# Fitting a nanobody to SKA complex subunit 1

A helical surface that mixes small, greasy and charged side chains poses a chemical problem: a binder must cover the nonpolar parts without leaving polar groups unpartnered. The target here was SKA complex subunit 1, and the binder was a nanobody. Every structure and every effect of a change was inferred by computation; none was measured.

Target: MRGRLTLAQINTTLQALHAAAASKYKILHQNPKSMPTAVCSLYHRFQEEETKETKGEIFVVEADLKEFTQLKMDKRFHTILNVLRHCQRVREVRGGRLVRYVLC

Starting nanobody: QVQLQESGGGLVQAGGSLRLSCAASGSISSFDVMGWYRQAPGKQRELVAHSTIGGTTFYADSVKGRFTISRDNAKNTVYLQMNSLKPEDTAVYYCNAFYLSRSLRPHDYWGQGTQVTVSS

Computed backbone of the complex, before any changes:
């Protein structure tokens, strides 16, 4: 048995990145005055993670994937992420000890 | 075009239960987030609960432990099971569906609302 990537595994990861982004940006789309405490904490973190390079872009960080998806951040995930970067579906923006996955 | 139809509201005595349903119809095959908001007279609309397509849920502190959100993605439907209802839960409850499009633009849809009234 040898491990290899399938198209289905790649598409599942891309769909999870999209779902995490949608969950994040739904929170950012809301009025912060009406948020529960846990959601308000996420809102503030999302605002703090914005940089000049990501302004106007849709991005997620690893914490968002952990919060909003069932993905394991294992070796296979990172291999798939490299494929998505090569295919220009994802960009990485690094800064301040944080990796931002920008959806393209 | 997207249409959201709420059902299940009504009058109930304190301590009782209601189950709200919201079915989405139209051109969107699935939504990234579906949820429930409520607005009492003289107050701002507030989030009650929402559920992501990935299975993550969020609840307002005032309803946690009493309300349960669930989704049936095949039917494009979201539910809110409301137990141990209190007079403070009296509000119009709005269904919400959110989609981040392929061009990465947010789209937000709202139902017309269903009245929930909890009497003491």
């Amino acid at each position: 048995m040898r491990g290899r990537l399938t198209l289905a595994q790649i598409n599942t990861t891309l769909q999870a990145l999209h779902a995490a982004a949608a969950s994040k940006y739904k929170i950012l789309h809301q009025n912060p005055k009406s948020m529960p405490t846990a959601v308000c904490s996420l809102y503030h973190r999302f605002q703090e993670e914005e940089t000049k390079e990501t302004k106007g872009e849709i991005f997620v960080v690893e914490a968002d994937l952990k919060e909003f998806t069932q993905l394991k951040m294992d070796k296979r995930f990172h291999t798939i992420l490299n494929v998505l970067r090569h295919c220009q579906r994802v960009r990485e923006v690094r800064g301040g000890r944080l990796v931002r996955y920008v959806l393209c | 075009q997207v249409q959201l139809q709420e059902s299940g509201g009504g009058l109930v005595q304190a301590g009782g239960s209601l189950r709200l349903s919201c079915a989405a119809s139209g051109s969107i095959s699935s939504f990234d987030v579906m949820g429930w908001y409520r607005q009492a007279p003289g107050k701002q609309r507030e989030l009650v609960a929402h559920s992501t397509i990935g299975g993550t849920t969020f609840y307002a502190d005032s309803v946690k432990g009493r309300f349960t959100i669930s989704r049936d993605n095949a039917k494009n439907t979201v539910y809110l099971q409301m137990n141990s209802l209190k007079p403070e839960d009296t509000a119009v409850y709005y269904c919400n569906a959110f989609y981040l499009s392929r061009s990465l633009r947010p789209h937000d849809y709202w139902g017309q609302g269903t009245q929930v009234t909890v009497s003491s």

Numbering runs sequentially along each chain, without an antibody scheme. All changes were to the binder, and the starting design was the first running best.

## 1. F98→T

F98, in CDR3, lay against the target's A22, K26 and H29. F98→T is worth a look, because it was predicted to impair binding severely. No reliable pose emerged. Threonine probably covered too little of the helix that the ring had spanned.

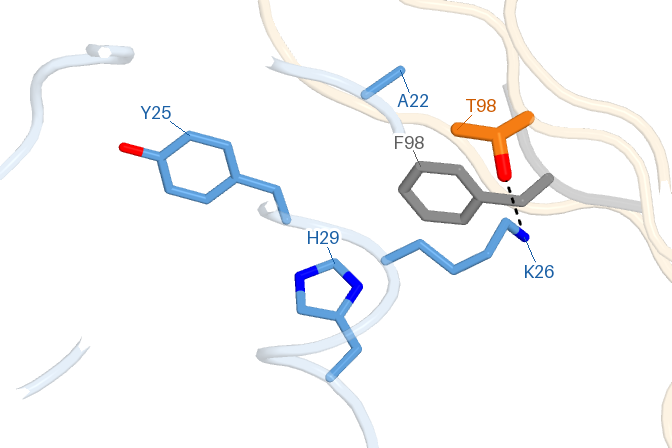
F98→T beside target A22, Y25, K26 and H29, with the old side chain gray, the new one orange and target residues blue. In every panel, a dashed line is a polar contact in that particular model; a bond that most other predictions lack is treated as absent in the text.

## 2. S101→L

S101, in CDR3, only grazed target H18. The S101→L variant was expected to show much weaker binding than the running best. Leucine merely brushed target I58, while the binder's L100 gained packing on target Y25 and I58 but lost its backbone hydrogen bond to H18. A loop shift may have been responsible.

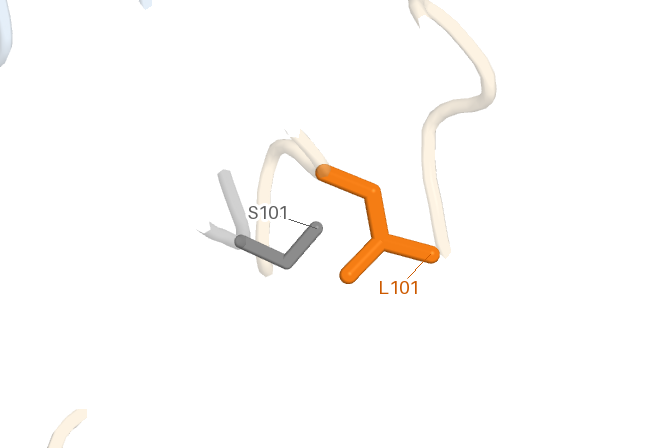
S101→L, with no target residue near enough to draw.

## 3. F98→V

This candidate put a small, nonpolar residue where F98 met target A22, K26 and H29. Given F98→V, predicted binding was greatly diminished. No convincing pose was found. Since valine fared like threonine, the loss of the ring seemed to matter more than polarity.

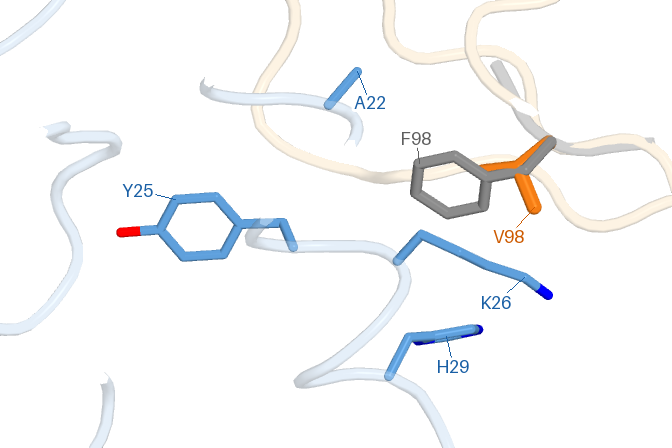
F98→V laid onto the earlier pose, with target A22, Y25, K26 and H29.

## 4. D32→Y

D32, in CDR1, rested on target A22. With D32→Y, the binder was predicted to bind far worse. Its placement became uncertain, perhaps because tyrosine was too bulky so close to the helix.

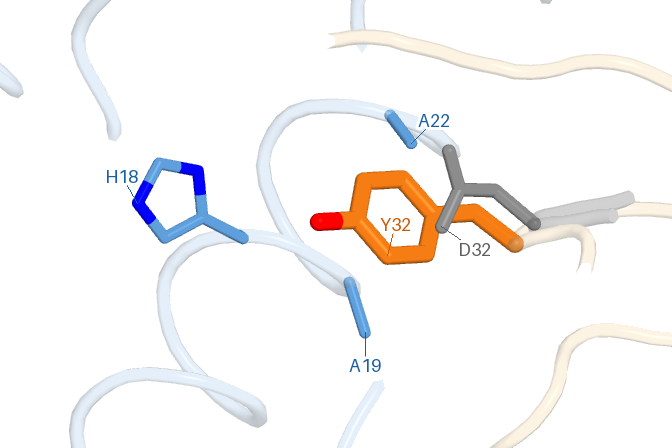
D32→Y near target H18, A19 and A22.

## 5. D32→L and G54→E

D32 touched target A22, and G54, in CDR2, skimmed target F68 and Q70. D32→L with G54→E is worth a look, because the pair sharply impaired modelled binding. There was no dependable pose, and the cost could not be assigned to either change alone.

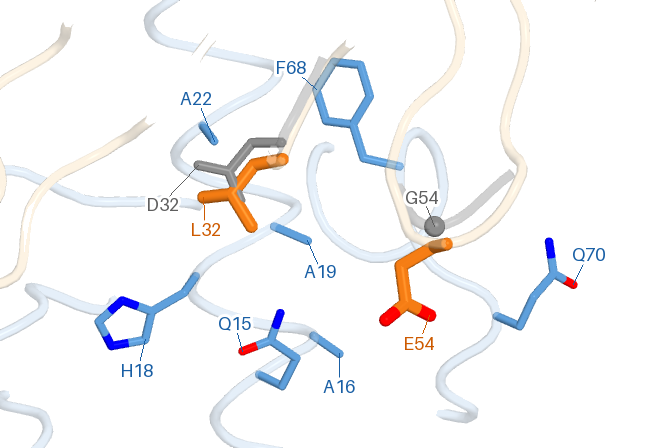
D32→L and G54→E, with target residues including A19, A22, F68 and Q70.

## 6. D32→T

Here a small, neutral residue replaced the aspartate next to target A22. The D32→T variant was expected to bind more weakly than the running best. Threonine touched target A19 as well as A22, but the binder's F98 lost target H29. Threonine's size was similar to aspartate's, so bulk alone could not explain this position's preference; charge or loop shape may have contributed.

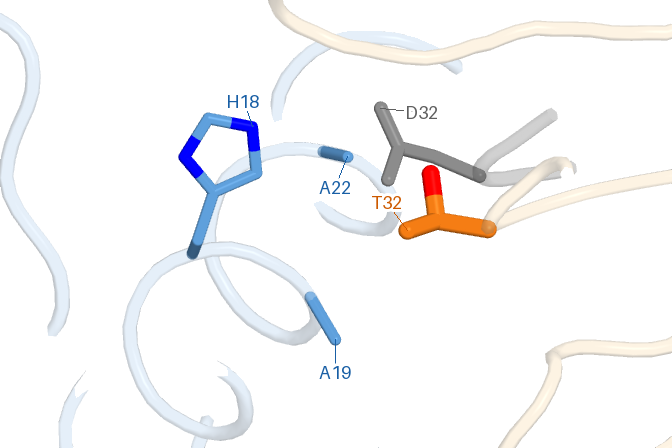
D32→T near target H18, A19 and A22.

## 7. D108→T

D108, in CDR3, formed a salt bridge with target K26 and leaned on H29. Given D108→T, computed binding was greatly diminished. No trustworthy pose remained, plausibly because threonine could not balance the lysine's charge.

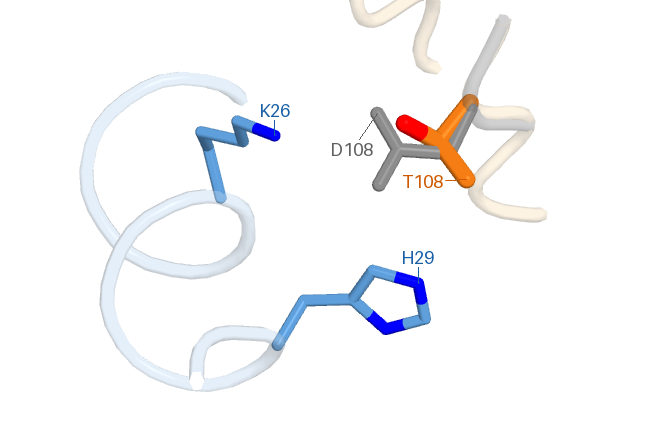
D108→T laid onto the earlier pose, with target K26 and H29.

## 8. F58→V

F58, in CDR2, sat against target V39, L42 and F68. With F58→V, the binder was predicted to bind better, and this candidate became the running best. Valine only grazed V39, and the binder's T56 lost its hydrogen bond to the backbone of target E67. The contacts did not explain the gain, though the ring may have been crowded.

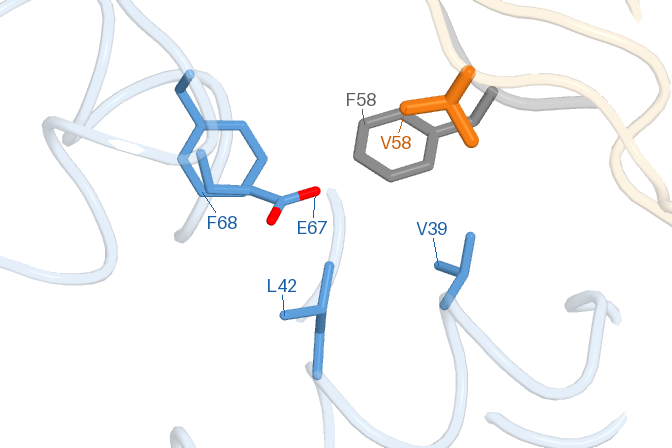
F58→V near target V39, L42, E67 and F68.

## 9. T52→Q and F98→V

T52, in CDR2, lightly touched target S23 and F68, while F98 covered target A22, K26 and H29. T52→Q with F98→V is worth a look, because it severely impaired predicted binding. No reliable pose appeared. F98→V had done the same alone, so little could be learned about glutamine.

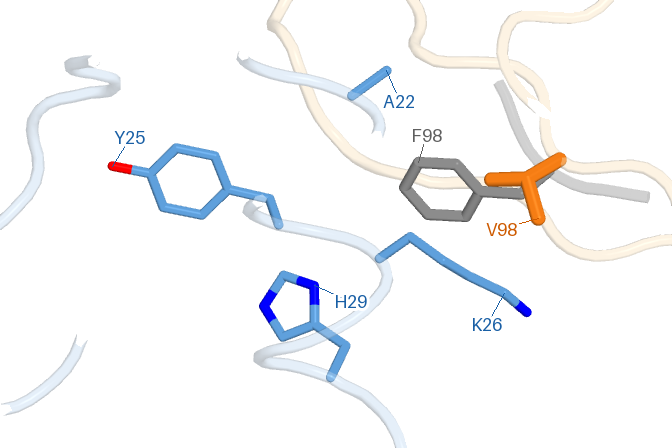
F98→V with target A22, Y25, K26 and H29.

## 10. F98→W and P106→W

F98 lay across target A22, K26 and H29, and P106, also in CDR3, touched H29. The F98→W, P106→W variant was expected to show stronger binding than the running best, and both changes were carried forward. W98 packed against target Y25 and K26, while W106 found no lasting contact. The binder's V58 settled onto target P36 and V39, and its framework D61 hydrogen-bonded to the backbone of target T37. The broader ring at 98 may have helped, but neither change was isolated.

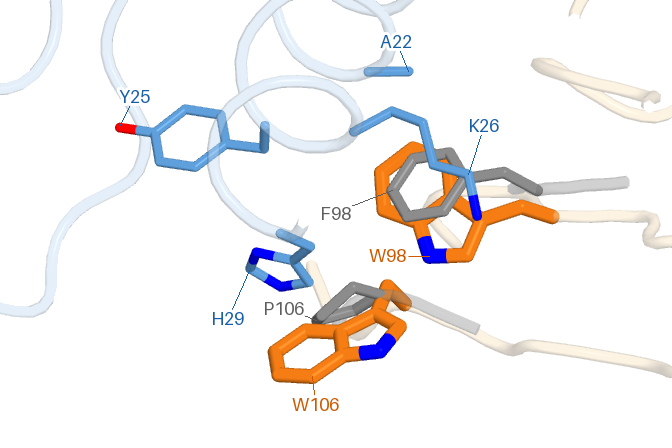
F98→W and P106→W near target A22, Y25, K26 and H29.

## 11. V58→A

V58 now rested on target P36 and V39. Given V58→A, predicted binding was essentially unaltered, and valine stayed. Alanine just reached V39. The binder's D61 lost target T37, but its T56 and D108 regained their bonds to target E67 and K26, so losses and gains may have cancelled.

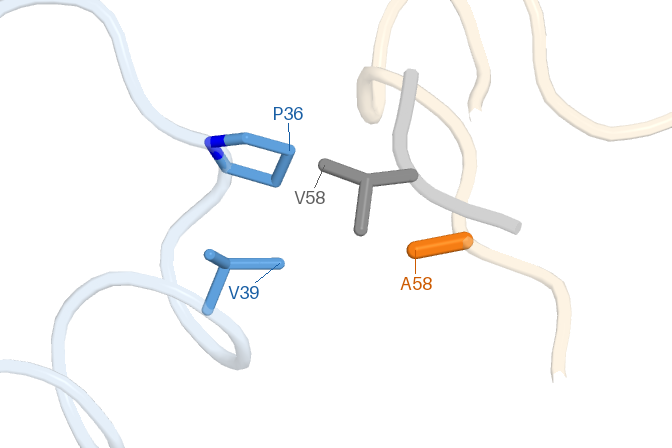
V58→A beside target P36 and V39.

## 12. N96→T and L104→P

In CDR3, N96 hydrogen-bonded to target K26, and L104 lay on target L103 and C104. With N96→T and L104→P, the binder was predicted to bind worse. It adopted a different pose, in which T96 had no steady partner and P104 brushed K26. Either the lost bond or the lost packing could have been responsible.

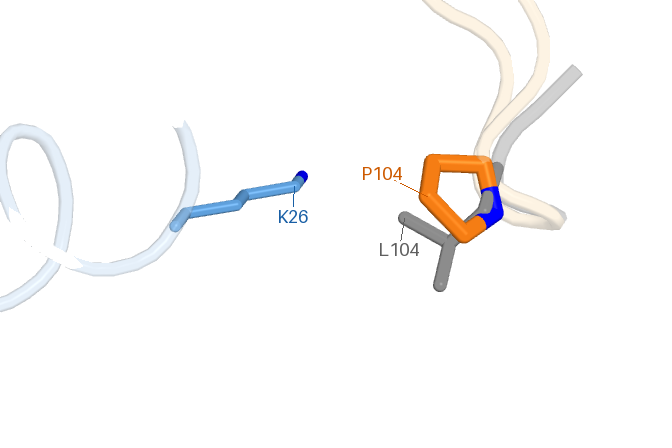
L104→P near target K26, with the old binder laid onto the new pose.

## 13. D108→Y

In the running best, D108 made only slight contact with target K26. D108→Y is worth a look, because it was computed to impair binding severely. No credible pose was found. Both small and large neutral replacements had now been costly, suggesting that negative charge near K26 mattered even without a steady salt bridge.

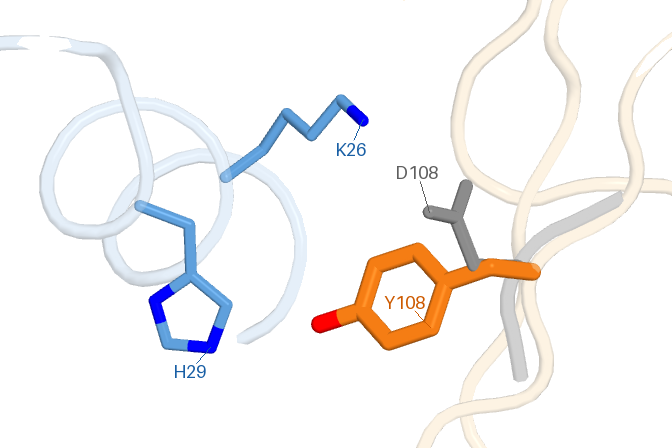
D108→Y laid onto the earlier pose, with target K26 and H29.

## 14. N96→I

This candidate changed only N96, the hydrogen-bond partner of target K26. The N96→I variant was expected to show far weaker binding than the running best. The pose changed, and isoleucine held no steady contact. Like threonine, it is branched near the backbone and lacks the amide that probably helped position the lysine.

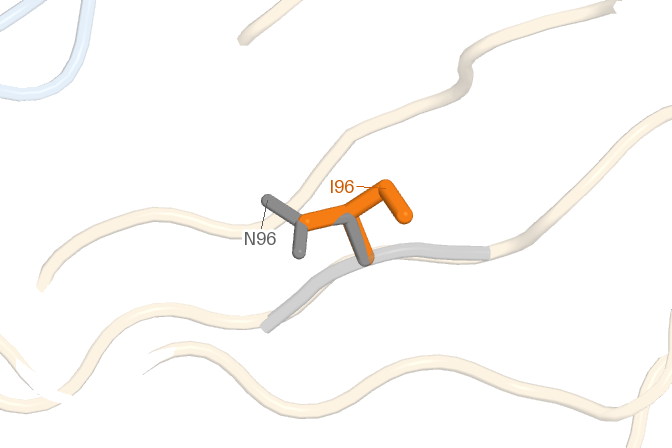
N96→I, with the old binder laid onto the new pose and no target residue near enough to draw.

## 15. T52→P

T52 by now only skimmed target S23. Given T52→P, modelled binding was greatly diminished. Proline skimmed S23 too, and the binder's V58 lost target P36. These small differences hardly explained the drop; proline may have strained the CDR2 backbone.

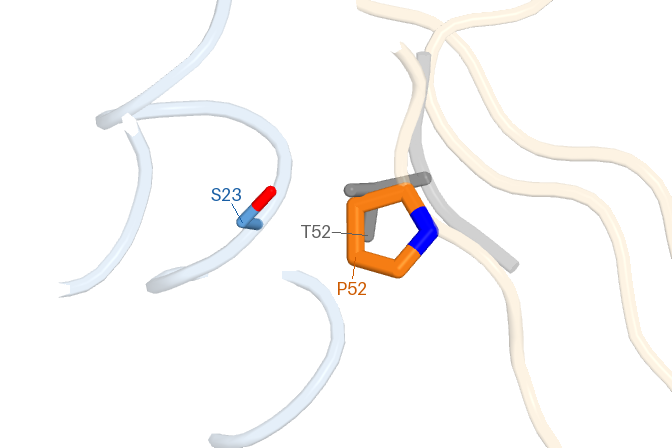
T52→P beside target S23.

## 16. L100→H

L100, in CDR3, nestled against target H18 and I58. With L100→H, the binder was predicted to bind far worse. Histidine packed against H18 and hydrogen-bonded to it, but no longer packed on I58. New polar contacts, here and elsewhere, apparently could not replace that nonpolar fit.

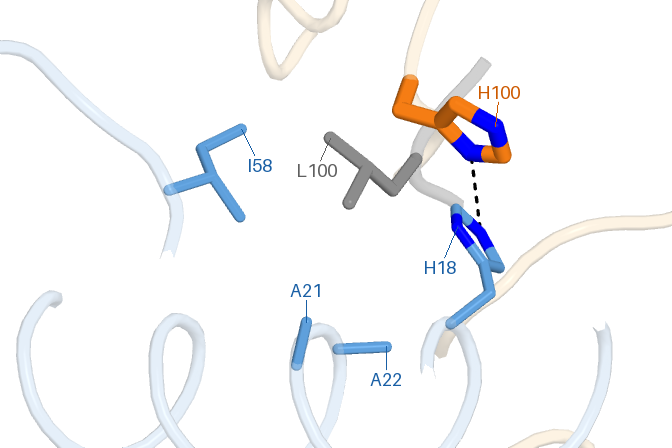
L100→H among target H18, A21, A22 and I58.

## 17. W106→F

W106 had no persistent contact with the target. W106→F is worth a look, because it improved predicted binding, making this candidate the running best. Phenylalanine packed against target Y25 and I58, and the binder's T56 and D108 recovered their bonds to target E67 and K26. The smaller ring probably fitted where tryptophan could not settle.

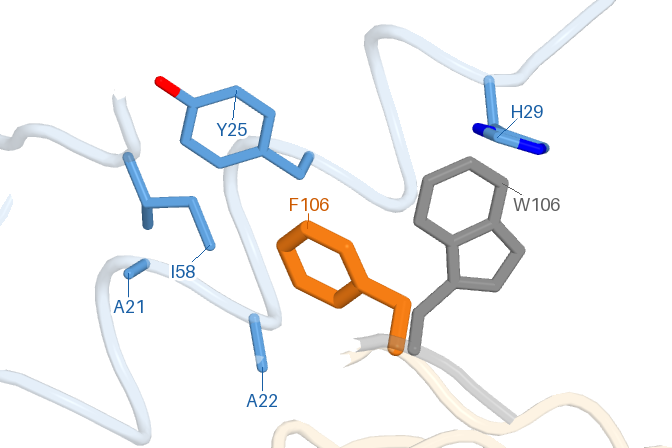
W106→F near target A21, A22, Y25, H29 and I58.

## 18. Y59→R and L100→N

The binder's Y59 grazed target P36, while L100 lay on target H18 and I58. The Y59→R, L100→N variant was expected to show much weaker binding than the running best. R59 still grazed P36, and N100 only brushed target H18 and A22. Losing I58 echoed the histidine result, although arginine's share could not be separated.

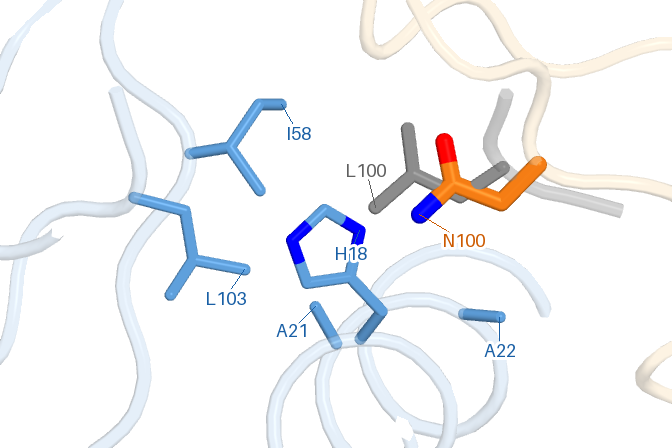
L100→N among target H18, A21, A22, I58 and L103.

## The overall best

Candidate 17 was the best design, carrying F58→V, F98→W and P106→F relative to the start. Its interface was confidently modelled, and its predicted binding was far better than the starting design's.

Final nanobody: QVQLQESGGGLVQAGGSLRLSCAASGSISSFDVMGWYRQAPGKQRELVAHSTIGGTTVYADSVKGRFTISRDNAKNTVYLQMNSLKPEDTAVYYCNAWYLSRSLRFHDYWGQGTQVTVSS

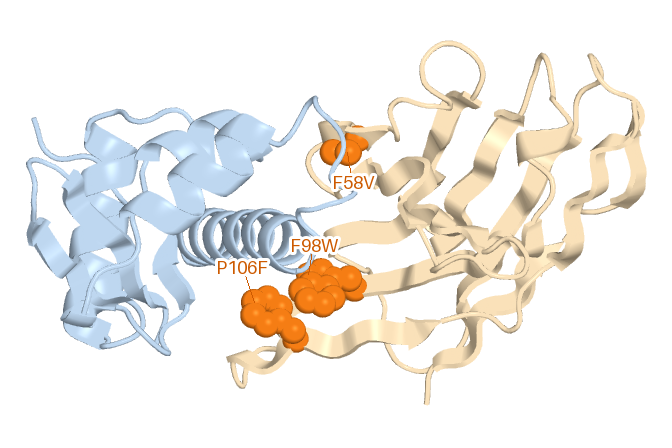
The final complex, with the target pale blue, the binder pale orange and side chains that differ from the start as orange spheres.

## What the target wants

The predictions favored an interface built around target K26, with the binder's N96 and framework Y37 supplying hydrogen bonds and D108 a salt bridge. They also favored a large aromatic at binder position 98. In the final model, W98 covered target A22, Y25, K26 and H29 and hydrogen-bonded to the backbone of A22.

Nearby, the predictions favored nonpolar side chains of the right size: L100 against target H18 and I58, and phenylalanine over tryptophan at 106, against target Y25 and I58. The binder's L104 covered target L103 and C104, though it was never changed alone. Near target P36 and V39, a small side chain sufficed at binder position 58.

The predictions disfavored small residues at binder position 98, polar ones at 100, neutral ones at 108, branched ones at 96, leucine at 101, proline at 52, and every tested replacement of D32.